The target is a HEPN AbiU2-like domain-containing protein from the Parcubacteria group, or possibly one domain of it.

Target sequence: MFNKTGFENIIWDFLFTYRQFLLNGYLHKRVNHEAYEKNPATWNTLLLSLEAGTLLGLAKLLERNKDFGRRFDKEELNTISDKIMKIRNTHMAHNDLSKKRNQISFLQENQLTGSDIISMFDVLKERAIQYQKNLRFEIDVQNLFTQSQNNALNDLDSWLKSFKAEL

Starting minibinder sequence: MTPEEAVKEFKEALDAAGDDVEKIEEAKDDFFETVKKNFKSLKELKKVARIVHETIILPSDRGILFQRGILYLILRILEELGS

Predicted complex (target, then binder):
Amino acid sequence: MFNKTGFENIIWDFLFTYRQFLLNGYLHKRVNHEAYEKNPATWNTLLLSLEAGTLLGLAKLLERNKDFGRRFDKEELNTISDKIMKIRNTHMAHNDLSKKRNQISFLQENQLTGSDIISMFDVLKERAIQYQKNLRFEIDVQNLFTQSQNNALNDLDSWLKSFKAEL
Amino acid sequence: MTPEEAVKEFKEALDAAGDDVEKIEEAKDDFFETVKKNFKSLKELKKVARIVHETIILPSDRGILFQRGILYLILRILEELGS
């Protein structure tokens, strides 16, 4: 299905998306930091940007290859995938939610929880691990995800210390 | 009225609304008007924003679109009312 280059591109897109998801969650948990009160609009803009990047990245992964992005056996995951696509479309369109009635219908029909997003990351990671084994890809996918998580946490805390000193 | 009291009123309206999107949007509109009426200083508006985050967004399991909507409401408060 994939050659090595195609698999590597999927893995890098996946790790970038995962990093944005982790940073979004981490920033939400840091709103008691002194920097938030100095610039809450900027903090909220970062949260919105990371959320958008997470959803756009997941949508790209689900569309990238008919095999990697194929439908799931569990219909709950297919529902999550469909909602991700619809939410991605609103980020790209900019204007289709201008009418109040469209906003209400969209919000009612397309809600996703953090648990839904985690489930999607988990199932796609399992697909990536299976492809790693089939392609004899030398970089350990699980280790890359663990490193990405540790780096996101450490990098953010280092940044916030520096941000407070400057502000 | 204090920022804490205003946000508590908002939280109670959101809790009563549950998953009813029309009632959630009504609560957001009512809260915006409450904040507009009662708070004039940027310091107060920033305090409102922080309390909304701490008591409504952070403890919420209501979903990504809910959180996005509240984040936009906070931005609207800070930018429309803080100018």
């Amino acid at each position: 299905m994939f050659n090595k280059t195609g698999f590597e591109n999927i893995i890098w897109d996946f790790l970038f998306t995962y990093r944005q998801f982790l940073l979004n969650g981490y920033l939400h948990k840091r709103v008691n930091h002194e920097a938030y009160e100095k610039n809450p609009a900027t903090w909220n803009t970062l949260l919105l940007s990371l959320e958008a990047g997470t959803l756009l990245g997941l949508a790209k992964l689900l569309e990238r290859n008919k095999d990697f992005g194929r439908r799931f056996d569990k219909e709950e995951l297919n529902t999550i995938s469909d909602k991700i696509m619809k939410i991605r479309n609103t980020h790209m369109a900019h204007n289709d939610l201008s009418k109040k009635r469209n906003q209400i219908s969209f919000l009612q029909e397309n809600q996703l929880t953090g648990s839904d997003i985690i489930s999607m990351f988990d199932v796609l990671k399992e697909r990536a691990i299976q492809y790693q084994k089939n392609l004899r890809f030398e970089i350990d996918v699980q280790n890359l995800f663990t490193q990405s998580q540790n780096n996101a946490l450490n990098d953010l805390d280092s940044w916030l210390k520096s941000f407070k000193a400057e502000l | 009225m204090t920022p804490e009291e205003a946000v508590k009123e908002f939280k109670e309206a959101l809790d009563a609304a549950g998953d009813d999107v029309e009632k959630i949007e009504e609560a957001k509109d009512d809260f915006f008007e409450t904040v507009k009426k009662n708070f004039k200083s940027l310091k107060e508006l920033k305090k409102v924003a922080r309390i909304v985050h701490e008591t409504i967004i952070l403890p919420s399991d209501r979903g990504i679109l809910f959180q996005r909507g509240i984040l936009y409401l906070i931005l609207r408060i800070l930018e429309e009312l803080g100018s």

Every structure and binding outcome described here is computed, not measured.

The first variant has lysine in place of the binder's Glu79 and comes out ahead in the prediction. Glu79, on helix 4, only grazes target Ala41, and the lysine makes no lasting contact. Elsewhere, binder Asp29 loses its salt bridge to target Lys100, and binder Ile64 trades target Glu51 and Ile117 for Leu55. These contacts do not explain the gain. Lys79 is carried into the running best.

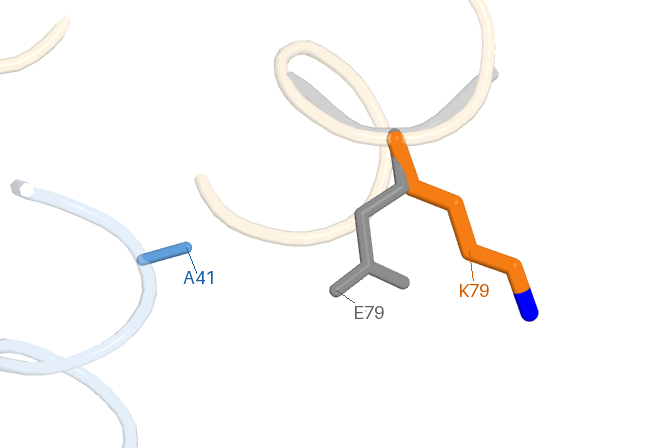
Lysine in place of binder Glu79 beside target Ala41, with the old side chain gray, the new one orange and target residues blue. These views use one predicted model apiece and draw its polar contacts as dashes; a bond that most other predictions lack is treated as absent in the text.

Threonine in place of binder Asp19, glutamate in place of Lys46, phenylalanine in place of Leu58 and leucine in place of Ile64 together rank far worse. No reliable binding arrangement emerges. In the running best, Lys46 hydrogen-bonds to the backbone of target Glu37 and Lys38, where an acidic replacement is probably unsuitable, and Ile64 lies against target Leu55 and Leu112. No single mutation can be blamed, and all are dropped.

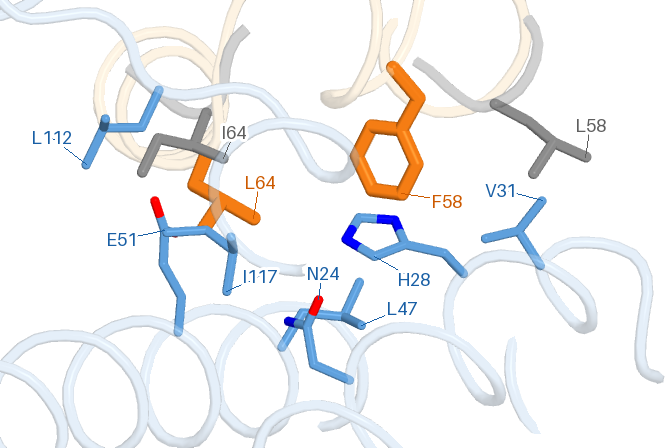
Leucine in place of binder Ile64 and phenylalanine in place of Leu58, with target residues including His28, Val31, Glu51 and Leu112.

Isoleucine in place of binder Phe66 is predicted to be severely damaging, leaving the binder's placement uncertain. Phe66 only brushes target Gln111, so lost contact is an unlikely cause. The ring may instead support the beginning of helix 4, next to residues that grip the target. Phe66 stays.

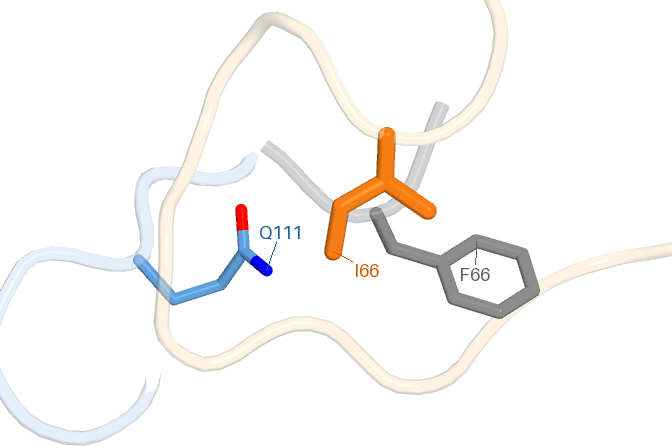
Isoleucine in place of binder Phe66 near target Gln111, overlaid on the earlier design's pose.

With tyrosine in place of binder Leu78, predicted affinity is much lower. Both side chains rest against target Pro40 and Ala41, and binder Asp29 even regains its salt bridge to target Lys100, so the contacts offer no clear explanation. A large ring with a hydroxyl may suit this small nonpolar patch less well than leucine, which is retained.

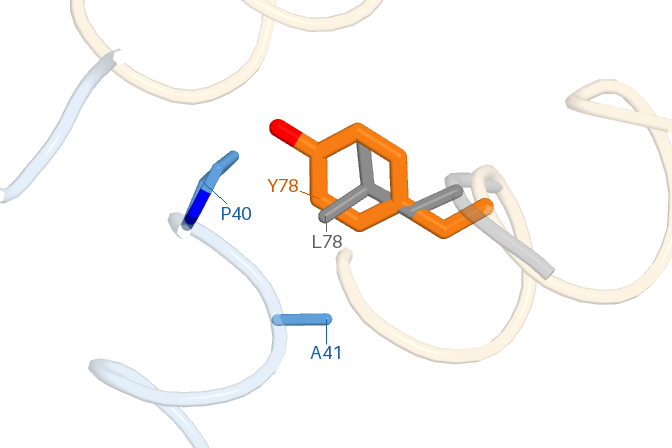
Tyrosine in place of binder Leu78, with target Pro40 and Ala41.

The variant with valine in place of binder Asp19 falls far behind in the prediction and has no dependable docked position. Asp19 lies in a loop and hydrogen-bonds to target Gln108 through its backbone, which valine could in principle also do. A side chain branched close to the backbone, like valine or the earlier threonine, may disfavor the loop's shape. The mutation is discarded.

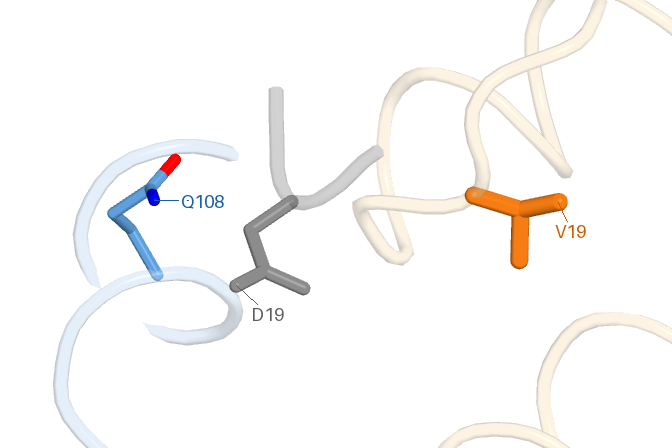
Valine in place of binder Asp19 near target Gln108, overlaid on the earlier design's pose.

Threonine in place of Glu25, on the binder's helix 2, is expected to give a much weaker binder. The glutamate has only marginal contact with target Leu107, while the threonine sits against target Lys100. Binder Leu58 gains contact with target His28, and binder Val21 loses its backbone hydrogen bond to target Gln108. Removing a negative charge near a target lysine may be costly, as may threonine's weaker preference for helices. Glu25 is kept.

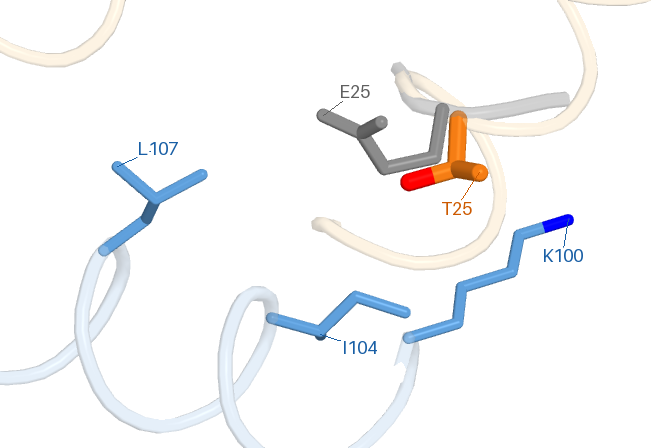
Threonine in place of binder Glu25, with target Lys100, Ile104 and Leu107.

The next variant combines tyrosine in place of binder Arg62, tyrosine in place of Gly63, phenylalanine in place of Ile64 and isoleucine in place of Arg68, and it ranks far worse. The complex cannot be modelled with confidence. Isoleucine cannot reproduce Arg68's salt bridge to target Glu51, and the new rings may crowd the stretch where Ile64's backbone bonds to target Gln111 and Leu112. These possibilities cannot be separated, and the running best stands.

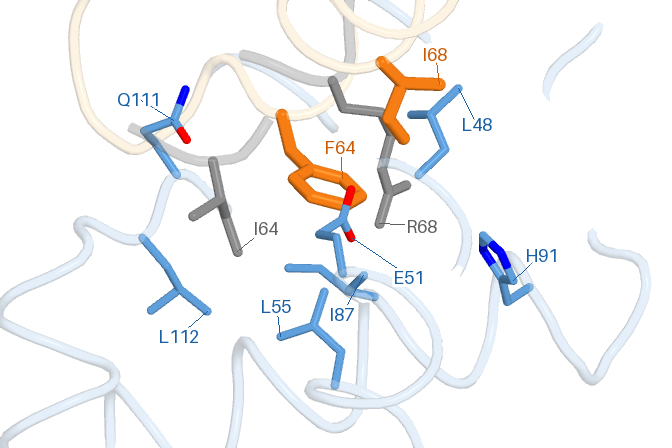
Phenylalanine in place of binder Ile64 and isoleucine in place of Arg68, overlaid on the earlier design's pose, with target residues including Glu51, Leu55, Gln111 and Leu112.

Predicted affinity is much lower with asparagine in place of binder Asp20, aspartate in place of Glu22, arginine in place of Glu54 and isoleucine in place of Leu75. Again the binder's position is unresolved. Originally, Glu22 lies against target Ile104 and Leu75 against target Ala41 and Asn44, while the other two are peripheral. Shortening one contacting side chain and reshaping the other could spoil the fit, but neither is tested alone. None is adopted.

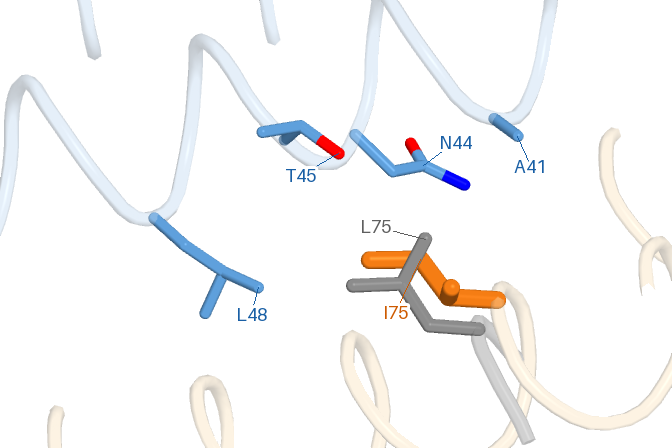
Isoleucine in place of binder Leu75, with target Ala41, Asn44, Thr45 and Leu48.

Aspartate in place of binder Lys47, glutamine in place of Ala49, isoleucine in place of Glu54 and phenylalanine in place of Tyr72 come out far behind in the prediction. Contacts change little: Phe72 still meets target Leu48, positions 49 and 54 remain peripheral, and binder Ile64 swaps target Leu55 for Glu51 and Ile117. Asp47 loses the lysine's faint contact with target Glu37 and may be repelled by it, but the cause remains unclear. The set is dropped.

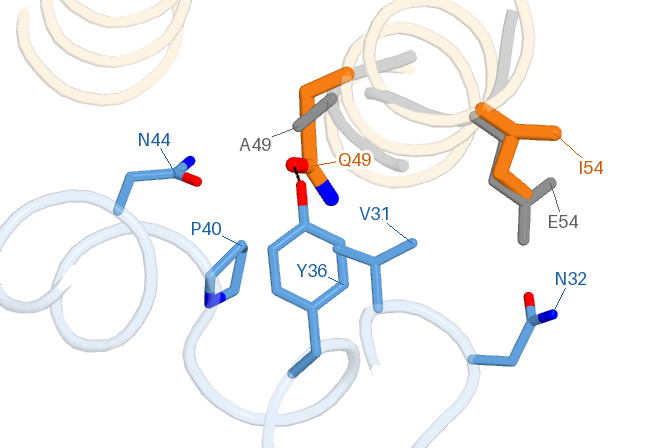
Glutamine in place of binder Ala49 and isoleucine in place of Glu54, with target Val31, Asn32, Tyr36, Pro40 and Asn44.

Glutamine in place of binder Leu75 is predicted to be advantageous. It preserves leucine's packing against target Ala41 and Asn44 and adds hydrogen bonds to the Ala41 backbone, Asn44 and Thr45. An amide apparently suits this partly polar surface because it fills similar space while satisfying groups that leucine cannot. The gain comes although binder Asp19 and Val21 lose their backbone hydrogen bonds to target Gln108. Gln75 joins the running best.

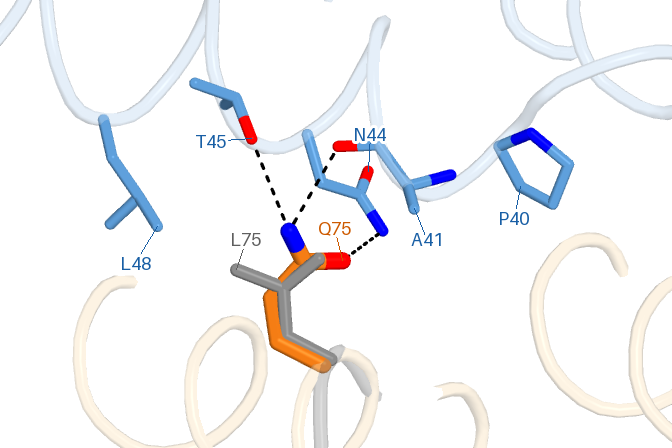
Glutamine in place of binder Leu75, with target residues including Ala41, Asn44 and Thr45.

Aspartate in place of binder Ala49 ranks far worse. Where alanine lightly touches target Tyr36 and Pro40, aspartate hydrogen-bonds to Tyr36 and Asn44, and binder Lys46, Arg50 and His53 gain hydrogen bonds too. However, binder Gln75 loses its bond to target Asn44, His53 loses its bond to target His28, and Arg50 no longer nestles against target Glu37. The new bonds may not repay this rearrangement or the cost of partly burying a charge. Ala49 remains.

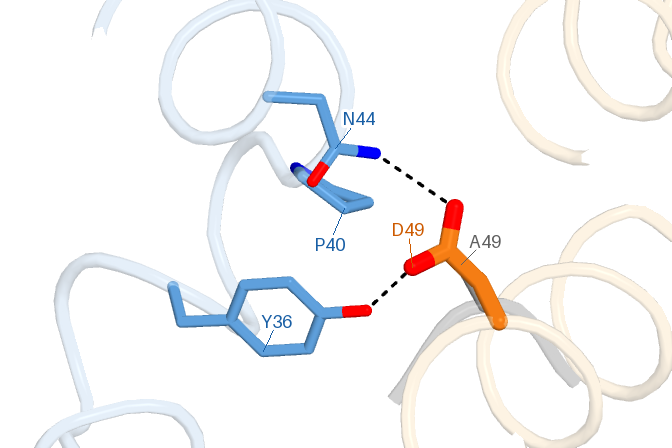
Aspartate in place of binder Ala49, with target Tyr36, Pro40 and Asn44.

A much weaker binder is expected from leucine in place of its Glu54, serine in place of Arg68, arginine in place of Tyr72 and leucine in place of Gln75. Leu54 gains packing with target Val31, and Arg72 keeps contact with target Leu48. Ser68, however, offers target Glu51 a hydrogen bond instead of a salt bridge, Leu75 gives up the glutamine's hydrogen bonds, and binder Ile64 loses its backbone bond to target Gln111. The reversal at position 75 probably contributes, given its earlier isolated comparison. The variant is set aside.

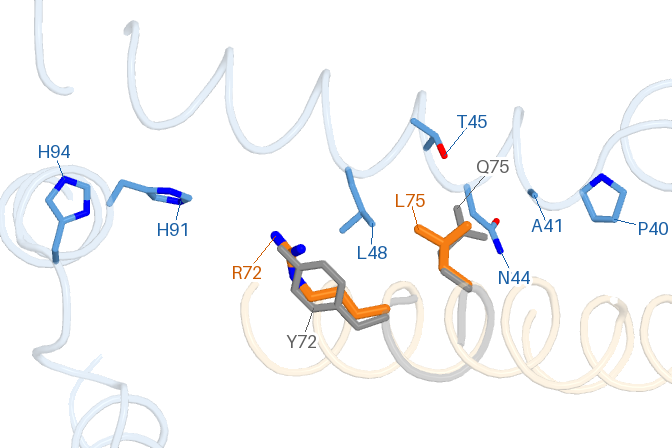
Leucine in place of binder Gln75 and arginine in place of Tyr72, with target residues including Ala41, Asn44, Thr45 and Leu48.

Histidine in place of binder Arg50, isoleucine in place of Leu58, leucine in place of Arg62 and tyrosine in place of Ile64 are jointly predicted to be highly damaging. No trustworthy complex results. Histidine, shorter and mostly uncharged, is unlikely to sustain Arg50's salt bridge to target Glu37, and tyrosine may fit poorly where Ile64 meets target Leu112 and Ile117. Their individual effects are unknown, and the running best is unchanged.

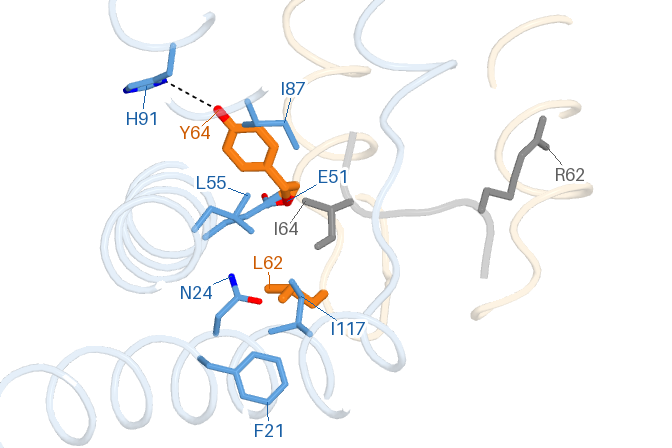
Tyrosine in place of binder Ile64 and leucine in place of Arg62, with target residues including Glu51, Leu55 and Ile117.

Predicted affinity is higher with isoleucine in place of binder Pro3, leucine in place of Phe10, glutamine in place of Glu54 and phenylalanine in place of Leu65. Positions 3 and 10 make no lasting target contact, and position 54 still only skims target Val31 and Asn32. Phe65 keeps leucine's contacts with target Ile87, Leu107, Asn110 and Gln111 and extends to Leu55 and Leu112, suggesting that it fills this largely hydrophobic pocket better.

The binder's helix 2 also changes partners: Val21 leaves target Leu107, Glu22 exchanges contact with target Ile104 for a salt bridge to Arg101, and Glu25 settles against that arginine. Binder Asp19 hydrogen-bonds to target Gln108. Phe65 is a plausible contributor but is not isolated, and all four mutations are carried forward.

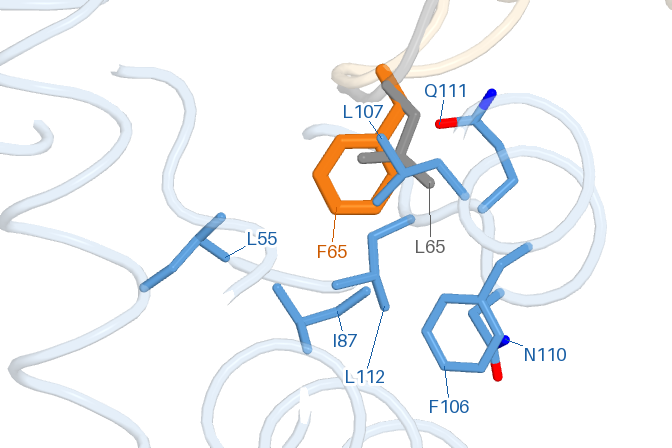
Phenylalanine in place of binder Leu65, with target residues including Leu55, Ile87, Leu107 and Leu112.

Isoleucine in place of binder Leu58, leucine in place of Ile64, serine in place of Phe66 and histidine in place of Ile74 rank far worse, with no credible placement on the target. The mutations alter residues that contact target Lys29 (Leu58) and Leu55 and Leu112 (Ile64). They also remove Phe66, whose replacement alone was already predicted to be costly. That loss could suffice, though it is not separated from the others. None is kept.

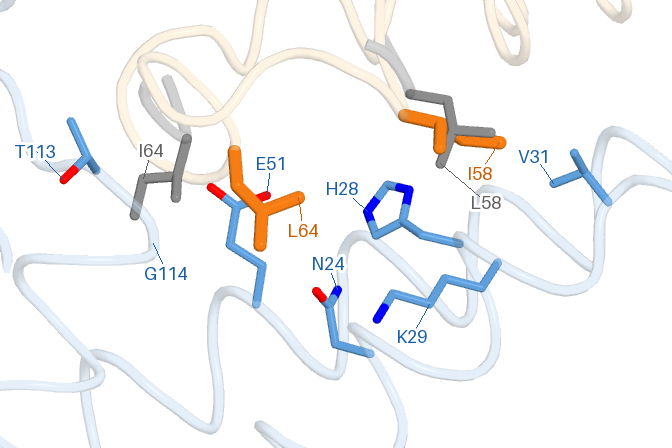
Leucine in place of binder Ile64 and isoleucine in place of Leu58, with target residues including His28, Lys29, Val31 and Glu51.

The overall best design carries Ile3, Leu10, Gln54, Phe65, Gln75 and Lys79. It ranks far better than the starting design, and its interface is modelled with confidence.

Final sequence: MTIEEAVKELKEALDAAGDDVEKIEEAKDDFFETVKKNFKSLKELKKVARIVHQTIILPSDRGIFFQRGILYLIQRILKELGS

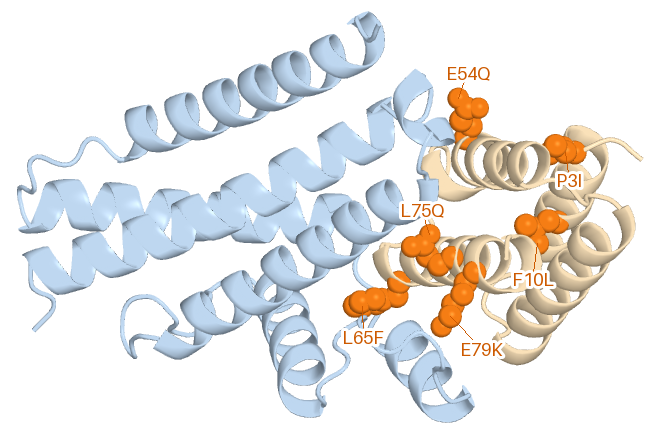
The final complex, with the target pale blue, the binder pale orange and side chains that differ from the start as orange spheres.

The predictions favor a binder anchored by helix 4. Position 65 takes a large hydrophobic side chain, phenylalanine in the best design, among target Leu55, Ile87, Leu107 and Leu112, while Ile64 makes backbone hydrogen bonds to target Gln111 and Leu112. Binder Arg68 supplies a positive charge for target Glu51, and Leu71 and Tyr72 cover target Leu48. Position 75 favors an amide facing target Ala41, Asn44 and Thr45, and position 78 favors leucine over tyrosine against target Pro40 and Ala41.

On the flanks, the favored design pairs binder Arg50 with target Glu37, Lys46 with the backbone of target Lys38, and His53 with target His28. It also places acidic Glu22 and Glu25 beside target Arg101, and Val21 against target Ile104.

The predictions argue against valine at binder position 19, threonine at 25, aspartate at 49 and isoleucine at 66, even though the original residues at 25, 49 and 66 made only light contact when tested. Replacing Ile64 or Arg68 also looks risky, although those changes appear only in combinations. Added hydrogen bonds are not enough in themselves, and appear most useful when they leave neighboring packing intact.